# Mutating a minibinder against hydroxymethylglutaryl-CoA reductase

The target was hydroxymethylglutaryl-CoA reductase from the TACK group.

Target sequence: MAIPYVKGSLKNIDKDGDGVPDHIQFKLVNHIGSGSVYVSRVQVLVNGEDLTENTTFKIGDSPPRPAKAPGYVSSNYGDEILVEIKHNGKIGPGRHKIKLAVESSFGPYVLEFEDTI

Starting binder sequence: QSINIRALYAQFSPSDRRRARRFFRQIRRAKSRREAIRILRRMKRAMPPQYNFAINVAIFMLQ

Predicted structure:
């Protein structure tokens, strides 16, 4: 697995404190190696809905970046990748399917997983 | 199932492309995903470590 999902890391968080979770969050790990690659876009689907516009990635200690933003992505082997997706309260407890389609200079790479909140 | 060999080739310097020429020929002629992965692993051992990331990406794209 090039970028494994951290089993059990999927959670629903309430960032605005109104009692209704509004973001989901999960972790991946870079098991490819240390390097850089040009990424044009990371498409993100939750239960088949495209939430790419609502998604940020934080790689290691770097600032969060939008999933839709093109650019070079640098990472060291073993870096934790924190993915955060705003959903405005429409994702609740239960089983959820996550799909990420990374569009890079090497072509598409698809990661899919399912977990429970 | 085809490897994006052009993307991998583009990562190599002109001089290292010459050194890797036999490997690229072998990858293009590989008859299975497993054979291509074996060739890529041999290539990783033979080439300077700065190419490990790109070779690893190629391996993972075949899996």
């Amino acid at each position: 697995m090039a970028i494994p999902y951290v089993k059990g890391s999927l959670k629903n968080i309430d960032k605005d404190g109104d009692g209704v979770p509004d973001h989901i969050q999960f972790k991946l790990v870079n098991h490819i190696g240390s390097g850089s690659v040009y990424v044009s876009r990371v498409q993100v689907l939750v239960n088949g809905e495209d939430l790419t516009e609502n998604t940020t990635f934080k790689i290691g200690d770097s600032p969060p970046r939008p999933a839709k933003a093109p650019g070079y992505v640098s990472s060291n082997y073993g870096d934790e990748i924190l993915v955060e997706i705003k959903h405005n309260g429409k994702i609740g407890p239960g089983r959820h399917k996550i799909k990420l389609a990374v569009e890079s200079s090497f072509g598409p790479y698809v990661l899919e997983f399912e977990d429970t909140i | 199932q085809s490897i994006n060999i052009r993307a991998l080739y583009a990562q190599f310097s002109p001089s290292d492309r010459r050194r890797a020429r036999r490997f690229f020929r072998q990858i293009r002629r590989a008859k299975s995903r497993r054979e291509a992965i074996r060739i890529l692993r041999r290539m990783k051992r033979a080439m300077p470590p700065q190419y490990n990331f790109a070779i690893n990406v190629a391996i993972f794209m075949l899996q």

All structures and binding outcomes were computed predictions rather than measurements.

## Candidate 1: A20G

The A20G variant's predicted grip on the target was about as tight as that of the starting design. Binder position 20, in helix 2, made no lasting contact as either alanine or glycine, so the deleted methyl group probably offered the interface little. The mutation was not kept.

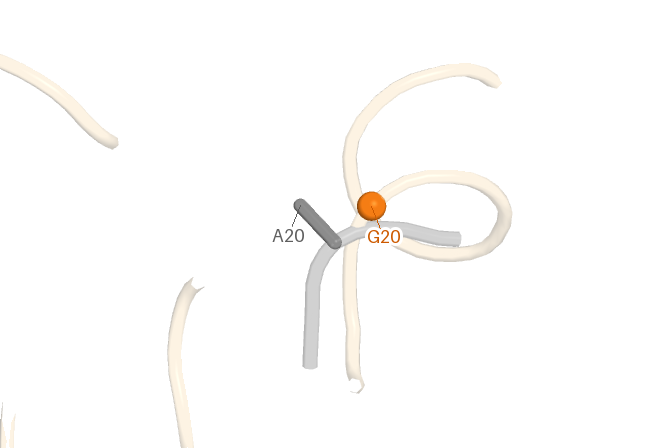
A20G, with no target residue near enough to draw; close-ups show the old side chain in gray, the new in orange and target residues in blue. In every panel, a dashed line is a polar contact in that particular model; the description keeps to bonds found in a majority of the models.

## Candidate 2: A7W

The A7W variant showed poorer predicted binding and was discarded. In helix 1, the small A7 had rested against target F106. With tryptophan, the binder could not be placed reliably on the target, which suggested too little room for an indole ring.

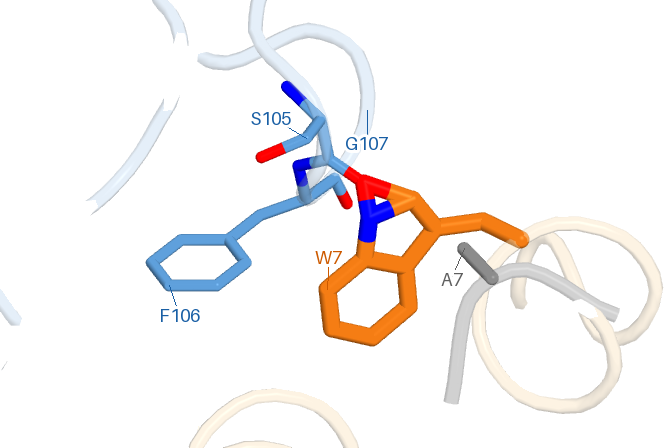
A7W with target S105, F106 and G107.

## Candidate 3: M61I

Relative to the best design so far, M61I made a better predicted binder and was carried forward. In helix 4, methionine had touched target F106, G107 and Y109. Isoleucine kept F106 and G107 but gave up Y109, while binder N4 gained a backbone-to-backbone hydrogen bond with F106. The shorter, stiffer side chain may have helped the binder settle against this part of the target.

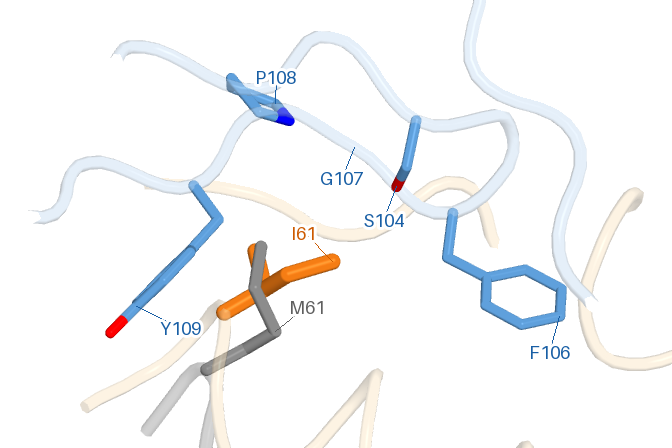
M61I with target S104, F106, G107, P108 and Y109.

## Candidate 4: N56Y

With N56Y, modelled binding deteriorated, and asparagine was retained. This helix 4 residue had formed a hydrogen bond to the backbone of target I32. The tyrosine variant yielded no dependable complex, plausibly because a long aromatic side chain could not replace a compact amide at that distance.

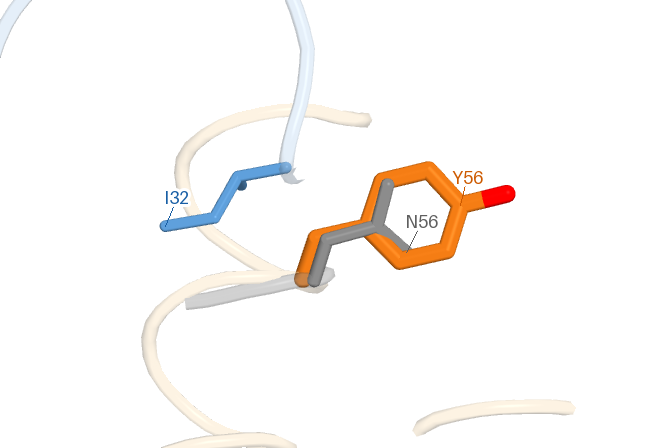
N56Y with target I32.

## Candidate 5: I61L

I61L was predicted to destabilize the complex, so isoleucine stayed. I61 had lain against target F106 and G107, whereas the leucine variant's position on the target was uncertain. The two residues are isomers, but isoleucine branches nearer the backbone, so shape probably mattered more here than hydrophobicity alone.

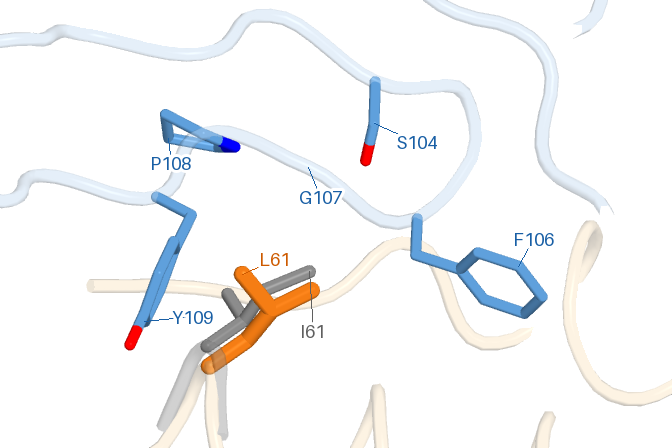
I61L with target S104, F106, G107, P108 and Y109.

## Candidate 6: S2A

The S2A variant's computed hold on the target was essentially no tighter or looser than before. In the binder's N-terminal loop, both serine and alanine only grazed target F106, G107 and P108. The hydroxyl group appeared dispensable, and the mutation was not adopted.

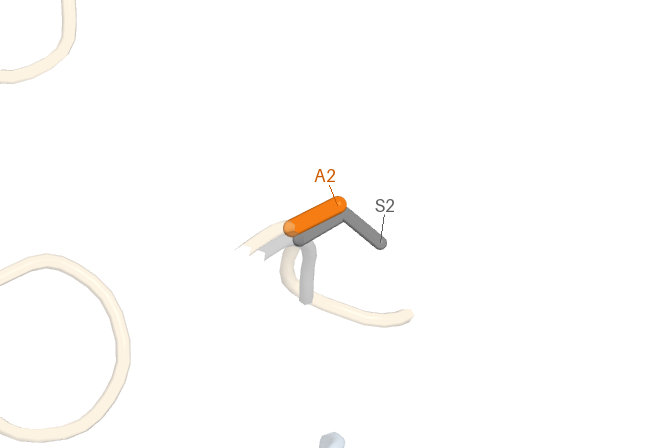
S2A, with no target residue close enough to draw.

## Candidate 7: A46S

The A46S variant showed virtually unchanged predicted binding and was set aside. Neither residue at this helix 3 position engaged the target consistently, so the added hydroxyl apparently found no partner there.

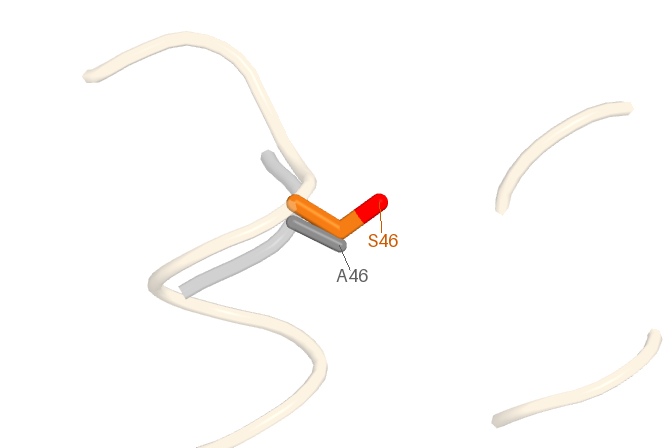
A46S, with no target residue in drawing range.

## Candidate 8: N4Y

Compared with the best design so far, N4Y gave a poorer predicted binder and was dropped. From the N-terminal loop, N4 had hydrogen-bonded to the backbone of target S105, packed against F106 and made a backbone-to-backbone hydrogen bond with it. Tyrosine instead met G107 and P108, forming a hydrogen bond to the P108 backbone.

Elsewhere, binder F53 lost target S36, and binder I61 lost F106 and G107. The large ring seemed to have shifted the binder, at a cost that its new contacts did not repay.

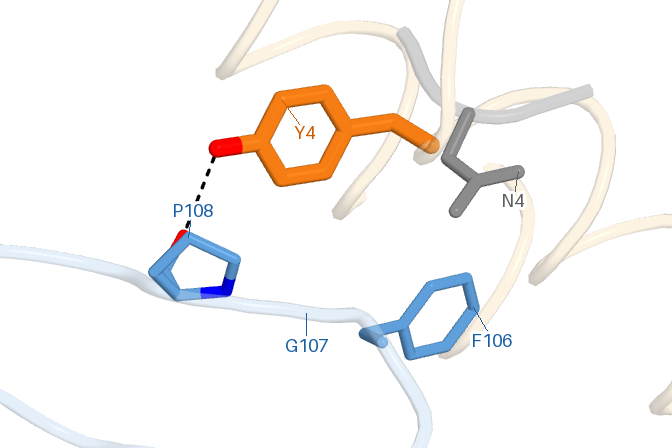
N4Y with target F106, G107 and P108, the old binder superimposed on the new pose.

## Candidate 9: F53T

With F53T, predicted binding deteriorated sharply, and phenylalanine was retained. In helix 4, F53 had covered target I32, G33, S34, G35 and S36. Glycines leave the backbone exposed, offering a surface on which a flat ring can lie. The small, polar threonine probably could not cover it, and no reliable binding arrangement emerged.

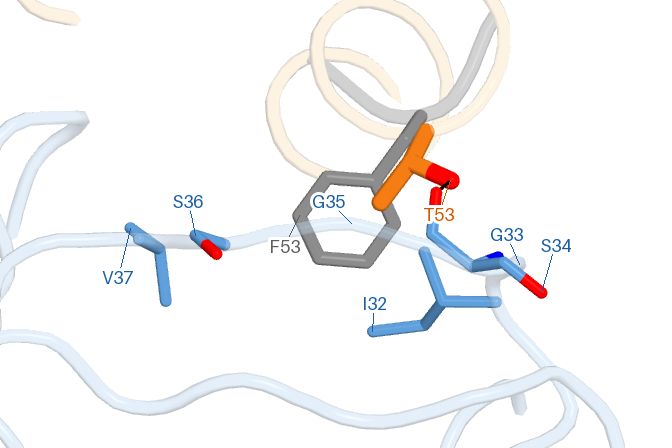
F53T with the target stretch from I32 to V37.

## Candidate 10: F53I

F53I greatly destabilized the modelled complex and was also discarded. Isoleucine preserved hydrophobic character, yet no convincing placement replaced the packing of F53 along target I32 to S36. Together with the threonine result, this suggested a need for a broad, flat side chain, although both replacements are also β-branched and may have suited this helical position poorly.

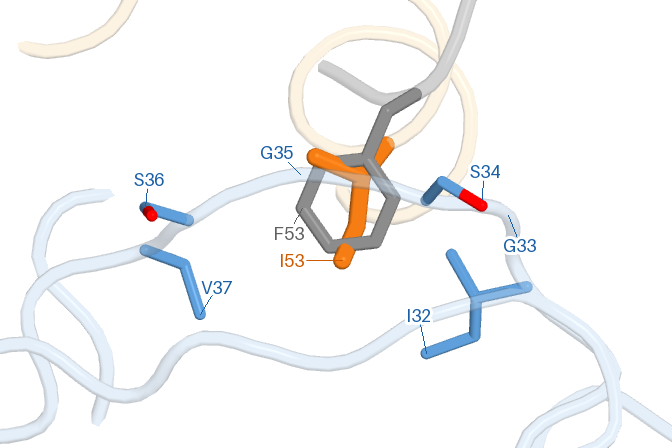
F53I with the target stretch from I32 to V37.

## Candidate 11: F60L

The F60L variant's predicted grip was tighter than before, and it became the best design so far, with M61I still in place. In the preceding design, this helix 4 phenylalanine had touched target A2 and Y109. Leucine kept both and also reached I32. A smaller, nonplanar side chain apparently fitted better among these hydrophobic neighbours.

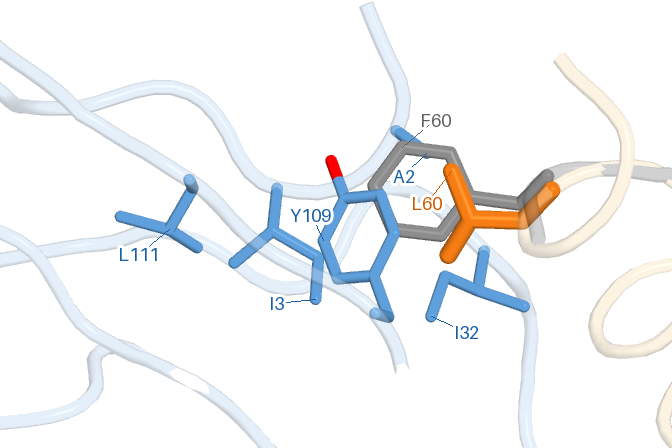
F60L with target A2, I3, I32, Y109 and L111.

## Candidate 12: V57Y

The V57Y variant showed poorer computed binding and was not kept. In helix 4, valine had contacted only target F106, while tyrosine also reached I32 and V37. The wider contact did not explain the loss. Possibly the rigid ring or its polar hydroxyl was awkward to accommodate among these nonpolar side chains.

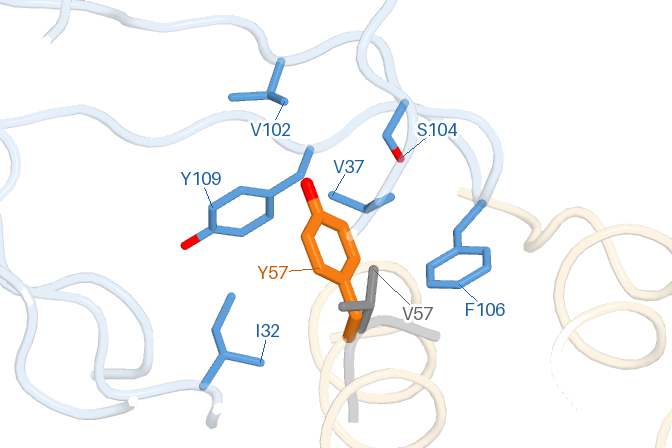
V57Y with target I32, V37, V102, S104, F106 and Y109.

## Candidate 13: V57L

Relative to the best design so far, V57L produced a far better predicted binder and was carried forward alongside M61I and F60L. Leucine extended valine's contact with target F106 to I32 and V37. In addition, binder Q11 gained a hydrogen bond to the backbone of target S36, and binder A58 came to rest against F106.

Tyrosine had reached the same target residues with the opposite result. The likely distinction was quality of fit, with leucine filling the hydrophobic space without a bulky ring or a hydroxyl.

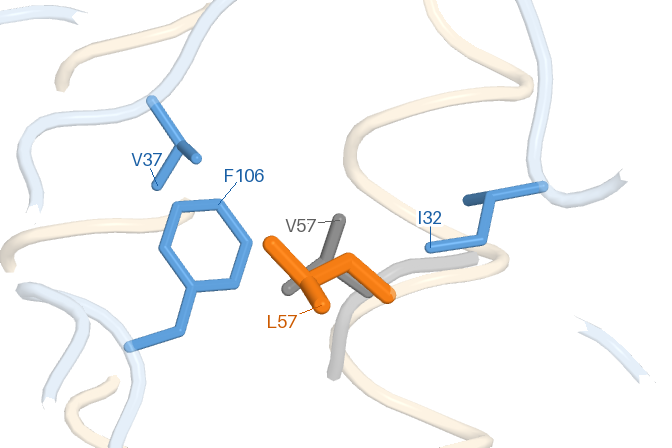
V57L with target I32, V37 and F106.

## Candidate 14: A20G

When A20G was tried on the updated design, predicted binding remained much the same. This helix 2 position again had no persistent target contact with either residue, and alanine stayed.

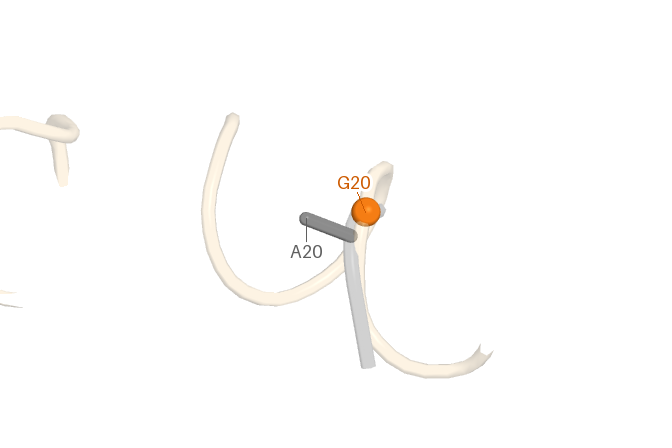
A20G, with no target residue near enough to show.

## Candidate 15: L8A

L8A was predicted to destabilize the complex severely and was discarded. In helix 1, both leucine and alanine touched target F106, but the surrounding contacts changed. Binder N4 lost its hydrogen bond to the S105 backbone, A7 lost F106, and L57 lost I32. New packing of binder Q11 on target V37 and of L57 on Y109 did not compensate. Leucine's bulk probably both buried F106 and braced the neighbouring binder residues.

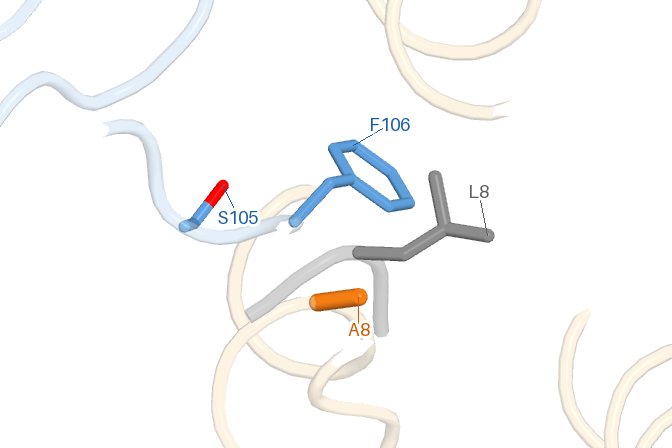
L8A with target S105 and F106, the old binder superimposed on the new pose.

## Candidate 16: M47S

The M47S variant's expected grip on the target hardly differed from before, and methionine was retained. This binder loop position made no regular target contact with either side chain, which probably explained why so large a chemical change mattered so little.

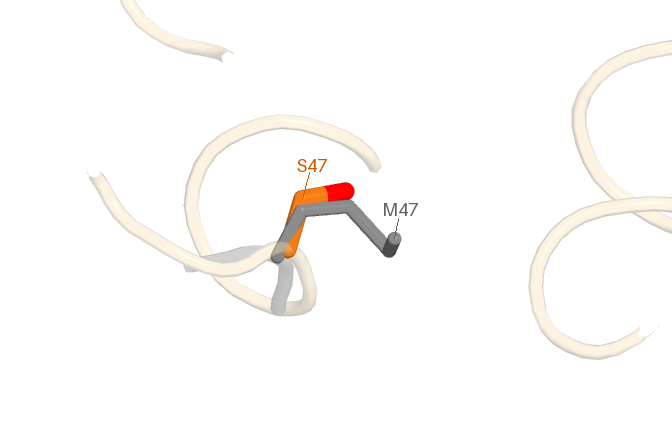
M47S, with no target residue close enough to show.

## Candidate 17: I3L

The I3L variant showed roughly unchanged predicted binding and was not adopted. Either residue in this binder loop merely brushed target F106. Elsewhere, binder L57 and I61 gained target Y109, and L60 gained the target's own I3. Binder A7 lost S105, A58 lost F106, and Q11 lost its hydrogen bond to S36. These exchanges apparently balanced out.

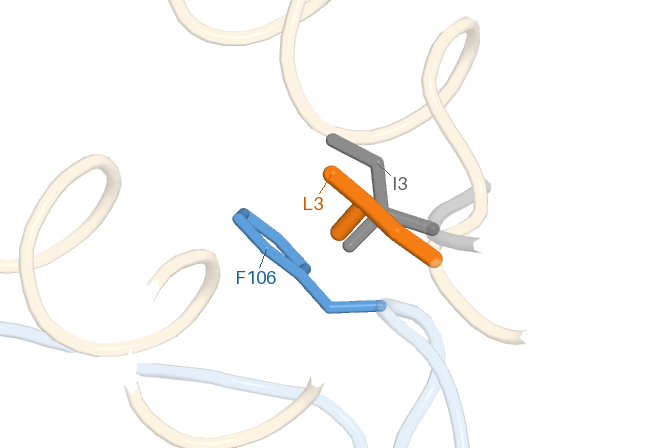
I3L with target F106.

## Candidate 18: A54I

Against the best design so far, A54I made a poorer predicted binder, so alanine stayed. Both residues packed against target F106 from helix 4. Binder L57 gained target Y109, L60 gained I3, and I61 gained P108, while the A7–S105 and A58–F106 contacts and the Q11–S36 hydrogen bond disappeared.

I3L had incurred the same losses without a penalty, so they did not by themselves explain the result. Isoleucine may have crowded F106 or, being β-branched, strained the helix locally.

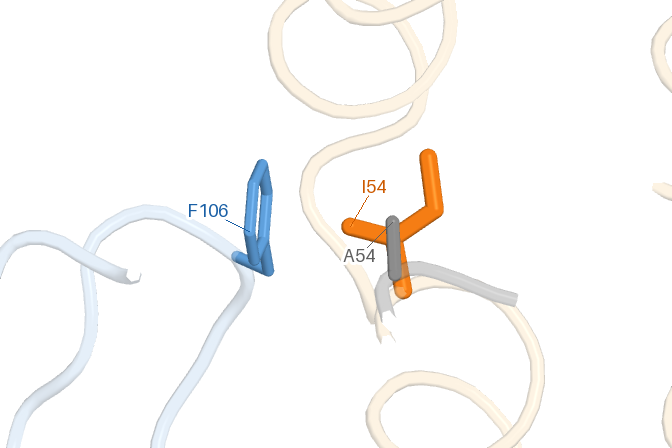
A54I with target F106.

## The final design

The best design overall was candidate 13, which combined M61I, F60L and V57L, all in helix 4. Its interface was modelled with confidence, and its predicted binding was far better than that of the starting design.

Final binder sequence: QSINIRALYAQFSPSDRRRARRFFRQIRRAKSRREAIRILRRMKRAMPPQYNFAINLAILILQ

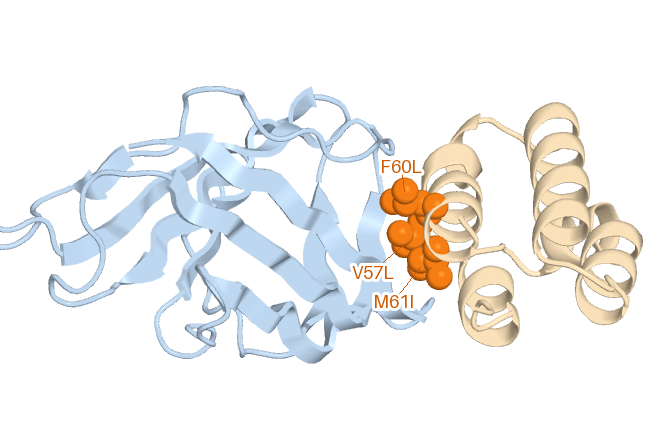
The whole final complex, with the target in pale blue, the binder in pale orange and the side chains that differ from the start as orange spheres.

## What the predictions favored for this target

The predictions favored a close-fitting, largely hydrophobic enclosure around target F106, formed by binder N4, A7, L8, Q11, A54, L57, A58 and I61. Small alanines were preferred at positions 7 and 54, whereas position 8 needed the bulk of leucine. Along helix 4, medium aliphatic side chains did best: leucine at 57 against target I32, V37 and F106, leucine at 60 against A2, I32 and Y109, and isoleucine, rather than leucine or methionine, at 61.

The models also favored phenylalanine at binder position 53, covering target I32 to V37, and asparagines at 4 and 56, whose compact amides could hydrogen-bond to the target backbone at S105 and I32. Binder Q11 added a hydrogen bond to S36, though one variant lost it without penalty. The mutations tried at peripheral or noncontacting positions 2, 3, 20, 46 and 47 made little difference.

The predictions argued against shrinking L8, replacing the F53 ring with a small branched side chain, enlarging A54, or introducing large aromatic residues at positions 4, 7, 56 or 57.